Designing a nanobody against a Bacteroidota GTP cyclohydrolase

The starting design is a 126-residue nanobody that the calculation cannot place reliably on its target, a GTP cyclohydrolase from Bacteroidota (possibly one domain of it). All structures and binding effects here are computed, not measured.

Target sequence: MAFIFPKTLEECFKQIDGFWHDSIKVKVKQWTEDEFSGKAHHGFGMWLRNNWQLWGGSRLSKYFNNLGIFHPDDMSGIILDSYHRYLTGKEIKLEEQINFYQEYWRNANEQNKKK

Starting nanobody: QVQLVESGGGLVQAGGSLRLSCAVSGRTISTLNMGWFRQAPGKEREFVAGILQPINYDYVADSAKGRFTISRDNAKNSVYLQMDSLKPEDTALYYCAARGESPLVDPDDPDDMDYWGQGTQVTVSS

Computed backbone of the complex, before any changes:
């Protein structure tokens, strides 16, 4: 049995486009990006993390590692937000997304070490 | 083995209400995309309402909008279809259906559903 995992963000979009019916895409486009990612995090986001092996060992997890993203929740968050931008014709701004998560973890680590 | 059992159908006057239940065994409904379908004599099975669990979203078909509401009770492992303002054209055999493990296909295509109940008859008289 051959498994084909996406290797890049663009391949993620192609696979998600193939998964969802157009009627669902129309509904999702009506939501804000935050509404979509919040609604999808535990369900579809979990499916992505598990089925695309974002916990490690996949070419997709390595793609994100090379961009400086190491937590599977952040990887699925980038995929979800980026897909919504793709659906709604907005700029992906991947570097901005990467910087956001890197700053988040930098600040969290500094707070944990203040004790 | 996943099993779905519908109940709550019956005969009702136009303008009346019914509440259909779908009890699920063999699997937790939180892992399933679920839908209600109906089939009138001589017609194809059509989508009525659905819950798309992977994106935490529920909706009804245009023909049922404003009259029917889908809901769930995870503790009872059940899905419900509240039908208000019933019309004679709502007369049909109503089916509960589910699709597991694919968070990616909405519940509005009967050919994509993995599990089906036996159906419960709803008859709306004028």
């Amino acid at each position: 049995m051959a498994f084909i995992f996406p290797k890049t963000l663009e391949e993620c979009f192609k696979q998600i486009d193939g998964f969802w019916h157009d009627s669902i895409k129309v509904k999702v486009k009506q939501w804000t990006e935050d509404e979509f990612s919040g609604k999808a995090h535990h369900g579809f986001g979990m499916w992505l993390r598990n089925n695309w092996q974002l916990w490690g060992g996949s070419r997709l997890s390595k793609y994100f590692n090379n961009l400086g993203i190491f937590h599977p929740d952040d990887m699925s968050g980038i995929i979800l937000d980026s897909y919504h931008r793709y659906l709604t014709g907005k700029e992906i701004k991947l570097e901005e997304q990467i910087n956001f998560y890197q700053e988040y973890w930098r600040n969290a680590n500094e707070q944990n070490k203040k004790k | 083995q996943v099993q779905l059992v519908e109940s709550g159908g019956g005969l009702v006057q136009a303008g009346g209400s019914l509440r259909l239940s779908c009890a699920v065994s063999g699997r937790t409904i939180s892992t399933l995309n679920m839908g209600w379908f109906r089939q009138a004599p001589g017609k194809e099975r059509e989508f009525v309402a659905g819950i798309l669990q992977p994106i935490n979203y529920d909706y009804v078909a245009d023909s049922a909008k404003g009259r029917f509401t889908i809901s769930r009770d995870n503790a009872k492992n059940s899905v419900y279809l509240q039908m208000d303002s019933l019309k004679p054209e709502d007369t049909a055999l109503y089916y509960c259906a589910a699709r597991g493990e694919s968070p990616l296909v909405d519940p509005d295509d009967p050919d994509d559903m993995d599990y089906w109940g036996q159906g419960t008859q709803v008859t709306v008289s004028s």

Residues are numbered sequentially along each chain, not by an antibody scheme. Each variant edits the nanobody's CDR2 or CDR3 binding loops and is compared with the baseline, the best design so far.

Problem: What happens with P54S/P103V, which replaces a proline in each loop?

Solution: The variant ranks worse. Neither it nor the baseline settles convincingly on the target, so contacts cannot explain the difference.

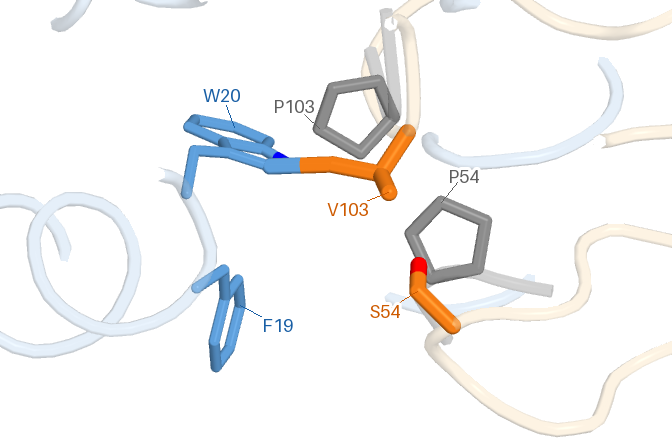
P54S/P103V near target Phe19 and Trp20, with the old binder overlaid on the new pose, old side chains gray, new ones orange and target residues blue. Dashes in these pictures mark polar contacts in a single prediction; some don't hold up in repeat predictions, and the text doesn't count them.

Problem: How does V105P/D109R/D112S fare in CDR3?

Solution: Predicted binding is about the same. Removing two acidic side chains and adding an arginine and a proline leaves the placement uncertain.

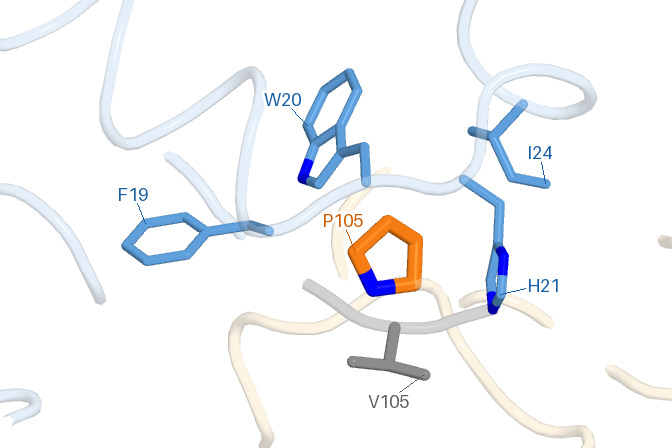
V105P with target Phe19, Trp20, His21 and Ile24.

Problem: What about replacing two other CDR3 aspartates, with D106N/D108Y?

Solution: The calculation disfavors it. The loop loses negative charge, but there is still no dependable interface to interpret.

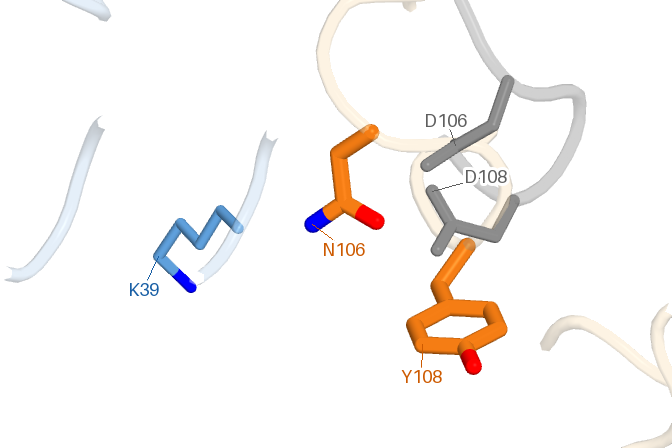
D106N/D108Y near target Lys39, with the old binder overlaid on the new pose.

Problem: What does Y59F/V105I do, removing a hydroxyl in CDR2 and adding a carbon in CDR3?

Solution: It is predicted to weaken binding. The nanobody's position remains unresolved, and so does the reason.

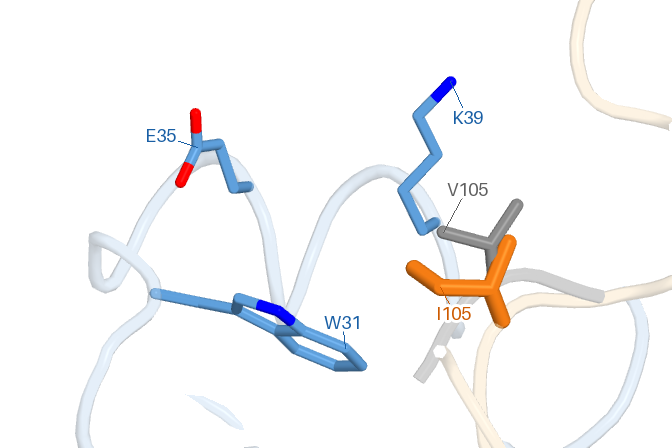
V105I near target Trp31, Glu35 and Lys39, with the old binder overlaid on the new pose.

Problem: What follows from P54L alone, in CDR2?

Solution: Predicted binding is far stronger, and this becomes the baseline. A definite pose appears, with binder Leu54 resting against target Gly43, Phe44 and Trp47 and making a backbone hydrogen bond with Phe44. Leucine probably suits this nonpolar patch, where glycine leaves room for a neighboring side chain. Unlike proline, it also has a backbone NH.

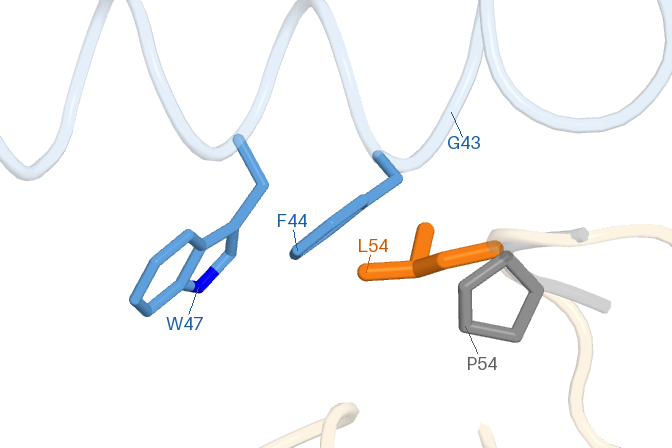
P54L with target Gly43, Phe44 and Trp47.

Problem: With Leu54 in place, how does S102D/P103F/L104P rank?

Solution: Far worse, and the pose becomes unreliable. In the baseline, binder Pro103 lies against target Trp47, and binder Leu104 against Phe19, Phe44 and Trp47. Disturbing this hydrophobic cluster may be costly, though no single edit can be blamed.

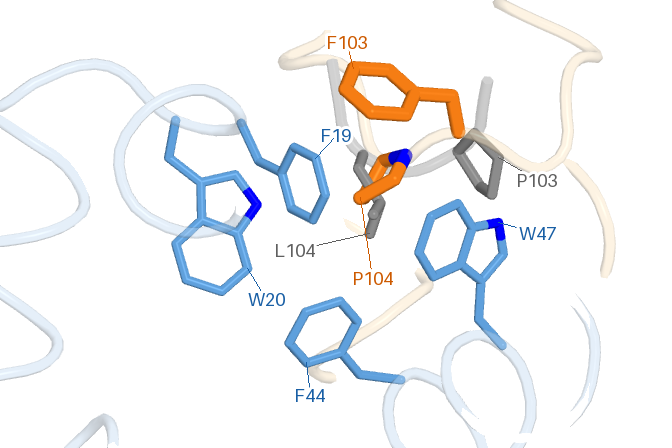
L104P/P103F near target Phe19, Trp20, Phe44 and Trp47, with the variant overlaid on the earlier pose.

Problem: What does S102D do by itself?

Solution: It is predicted to impair binding greatly. Neither serine nor aspartate touches the target consistently. Binder Asp106 trades a hydrogen bond to target His21 for contact with Ile24, which suggests an indirect effect through the loop.

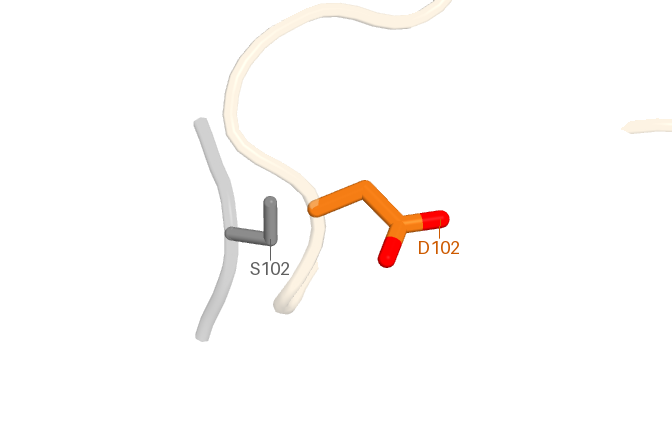
S102D, with no target residue close enough to draw.

Problem: How does L54Y/N56D/Y57F fare in CDR2?

Solution: Predicted binding is weaker. Binder Tyr54 keeps leucine's contacts with target Gly43 and Phe44 but loses Trp47. Binder Asp56 only grazes target Lys39, whose backbone Asn56 hydrogen-bonds in the baseline. Binder Phe57 preserves tyrosine's contacts with target Ile24, Lys27 and Trp31, while binder Asp106 again loses its bond to His21. Any of these losses could contribute.

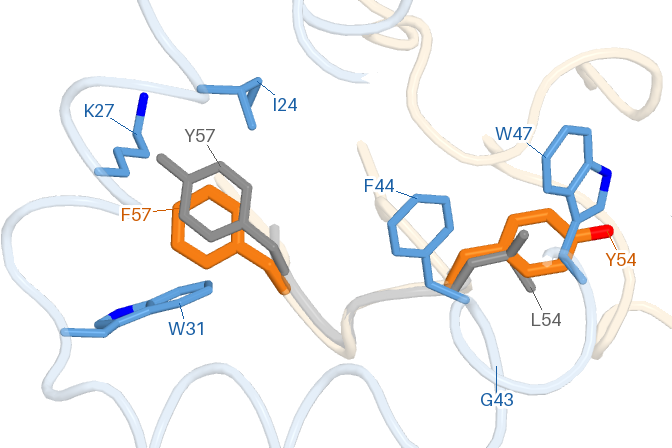
L54Y/Y57F with target Ile24, Lys27, Trp31, Gly43, Phe44 and Trp47.

Problem: What comes of S102D/P103F/V105K in CDR3?

Solution: The calculation favors it, and all three edits enter the baseline. The pose shifts. Where binder Pro103 meets target Trp47, Phe103 instead nestles against Trp20 and Ile24 and forms a backbone hydrogen bond with His21. Binder Leu104 gains a backbone bond with target Phe19. Binder Lys105 only brushes the target, as valine does, and Asp102 has no lasting contact.

In CDR2, Ile55 moves from target Phe44 to Trp31, Tyr59 moves from target Ile24 to Lys27, and Tyr57 leaves Ile24. The new anchoring around position 103 plausibly helps, but is not isolated. S102D, damaging alone, is tolerated in this combination.

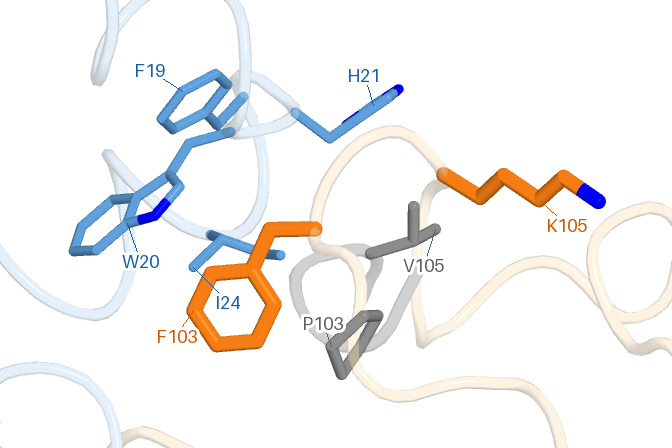
P103F/V105K near target Phe19, Trp20, His21 and Ile24, with the old binder overlaid on the new pose.

Problem: What if both loops receive a smaller side chain, with L54S/F103V?

Solution: The variant ranks far worse. Binder Ser54 still holds target Phe44, backbone bond included, but loses Gly43. Binder Val103 gives up target Trp20, Ile24 and the His21 bond, merely skimming Trp47. As the pose shifts, the bonds from binder Leu104 to Phe19 and binder Asp106 to Ser23 also go, despite some new contacts with Trp20 and Ile24. The smaller residues probably fill these nonpolar sites poorly.

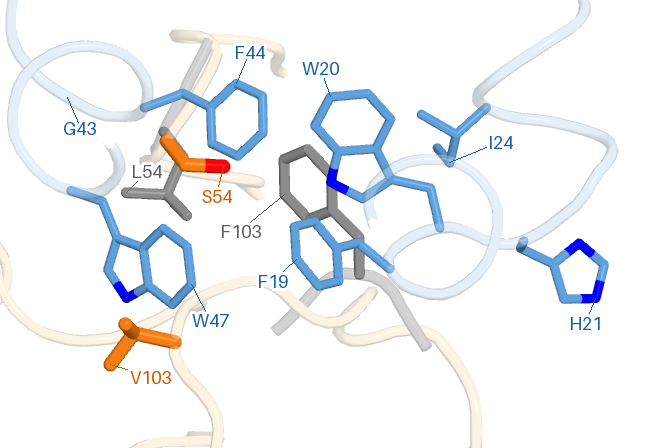
L54S/F103V with target Phe19, Trp20, His21, Ile24, Gly43, Phe44 and Trp47.

Problem: Where does Y57F/L104P/D112E land?

Solution: Predicted binding is far weaker, with no trustworthy placement. In the baseline, binder Tyr57 leans on target Lys27 and Trp31, Leu104 pairs with Phe19, and Asp112 makes no stable contact. Phe57 keeps its contacts in an earlier variant, whereas both Pro104 variants lose the pose. That casts suspicion on proline's constrained backbone, without proving it responsible.

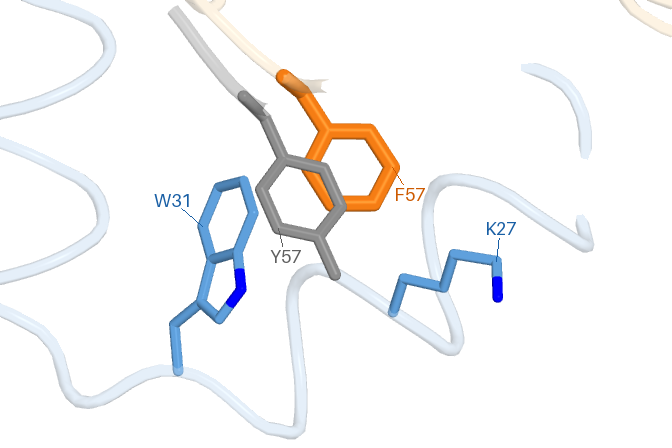
Y57F with target Lys27 and Trp31.

Problem: What is the effect of Q53W, a large aromatic in CDR2?

Solution: It is strongly disfavored by the calculation. Binder Gln53 has no regular partner, and tryptophan only grazes target Gly43. Binder Leu104 gains target Phe44, but Phe103 loses Trp20, Ile24 and its His21 bond. The added bulk seems to unseat the other loop.

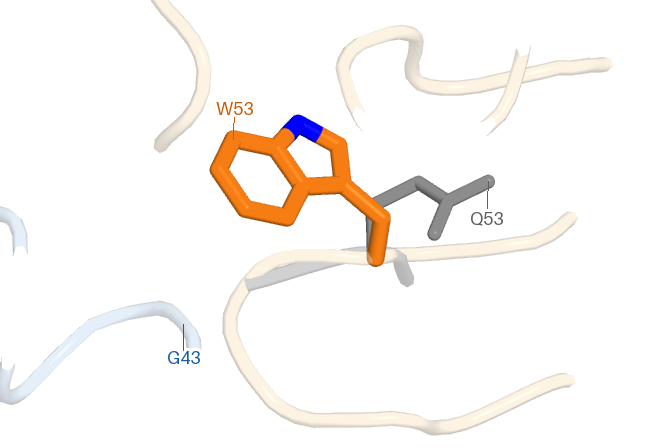
Q53W with target Gly43.

Problem: How does N56F/D108E compare, with one edit in each loop?

Solution: It ranks about level, so the baseline stays. Binder Phe56 makes slighter contact with target Lys39 than asparagine does. Binder Glu108 retains aspartate's salt bridge with target Lys27, suggesting that either acid can reach this lysine.

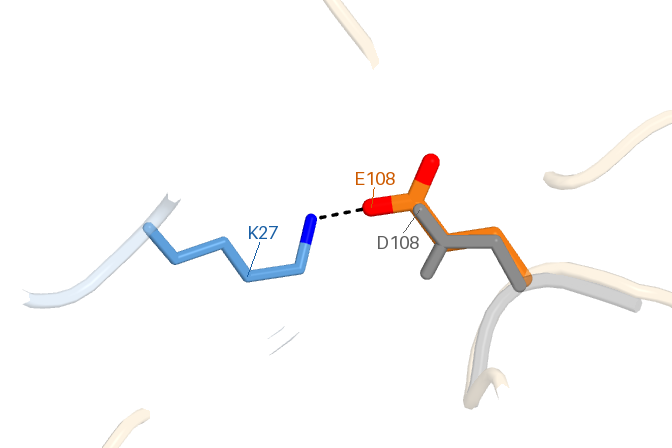
D108E with target Lys27.

Problem: What results from F103L/L104E in CDR3?

Solution: The pair is predicted to improve binding and joins the baseline. Binder Leu103 keeps target Trp20, Ile24 and the His21 backbone bond, so an aromatic ring is not required. Binder Glu104 keeps both its backbone bond and its contact with target Phe19, perhaps through the nonpolar stem of its side chain. These unchanged contacts do not explain the gain.

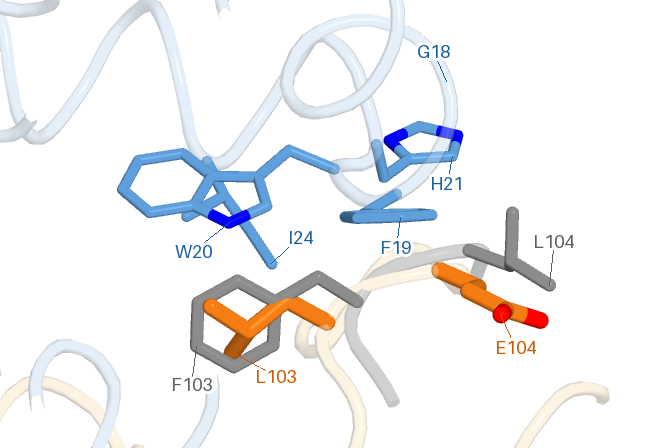
F103L/L104E with target Gly18, Phe19, Trp20, His21 and Ile24.

Problem: What does the calculation make of N56Y/Y59G/D108E?

Solution: It predicts weaker binding. Binder Tyr56 still touches target Lys39 but lacks asparagine's backbone hydrogen bond. Binder Gly59 loses the tyrosine's contact with target Lys27, while Glu108 maintains the salt bridge. Since an aromatic at 56 with Glu108 makes little difference earlier, removing Tyr59 is the likelier cause.

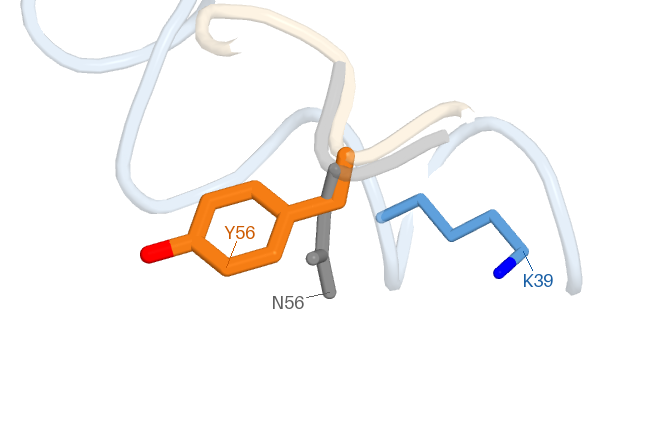
N56Y with target Lys39.

Problem: How does L54K/I55M/Y59W fare in CDR2?

Solution: It ranks far worse. Binder Lys54 keeps leucine's contacts and adds target Trp47. Binder Met55 adds target Phe36 and Phe44 to isoleucine's Trp20 and Trp31, and binder Trp59 stays against Lys27. The broader contact does not account for the drop, though placing lysine's charge among aromatic rings may be costly.

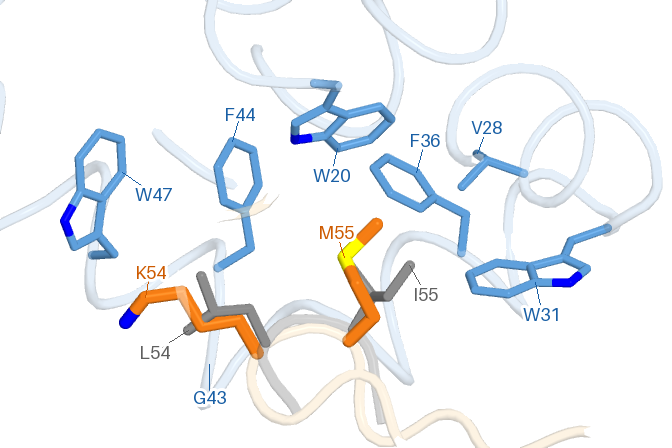
I55M/L54K with target Trp20, Val28, Trp31, Phe36, Gly43, Phe44 and Trp47.

The best design overall carries P54L/S102D/P103L/L104E/V105K. It ranks far better than the start, and its interface is predicted with confidence.

Final nanobody: QVQLVESGGGLVQAGGSLRLSCAVSGRTISTLNMGWFRQAPGKEREFVAGILQLINYDYVADSAKGRFTISRDNAKNSVYLQMDSLKPEDTALYYCAARGEDLEKDPDDPDDMDYWGQGTQVTVSS

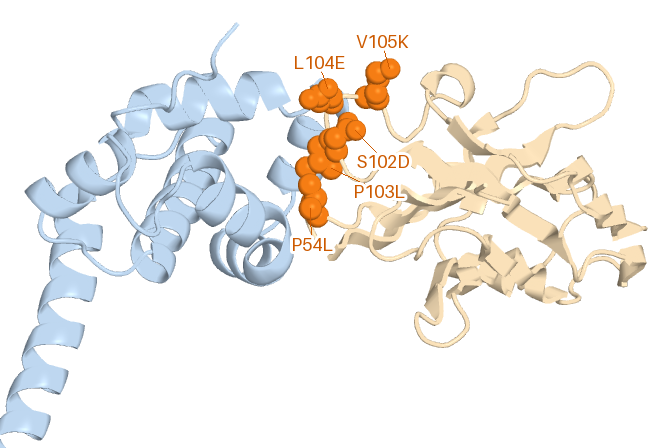
The final complex, with the target pale blue, the binder pale orange and side chains that differ from the start as orange spheres.

The predictions favor hydrophobic side chains against this largely helical surface, supported by backbone hydrogen bonds. In CDR2, binder Leu54 covers target Gly43 and Phe44, Ile55 meets Trp20 and Trp31, and Leu52 meets Ile24. Binder Tyr57 and Tyr59 lie against target Lys27, with Tyr57 also reaching Trp31, and Asn56 holds Lys39.

In CDR3, they favor leucine or phenylalanine at 103 against target Trp20 and Ile24, with backbone bonds from 103 to target His21 and from 104, glutamate or leucine, to Phe19. Binder Asp106 hydrogen-bonds to target Ser23, Pro107 rests on Ile24, and either acid at 108 pairs with Lys27.

The calculation disfavors tryptophan at binder position 53, and Asp102 without its accompanying loop edits. With less certainty, because they come in combinations, it disfavors serine, tyrosine or lysine at 54, glycine at 59, valine at 103 and proline at 104.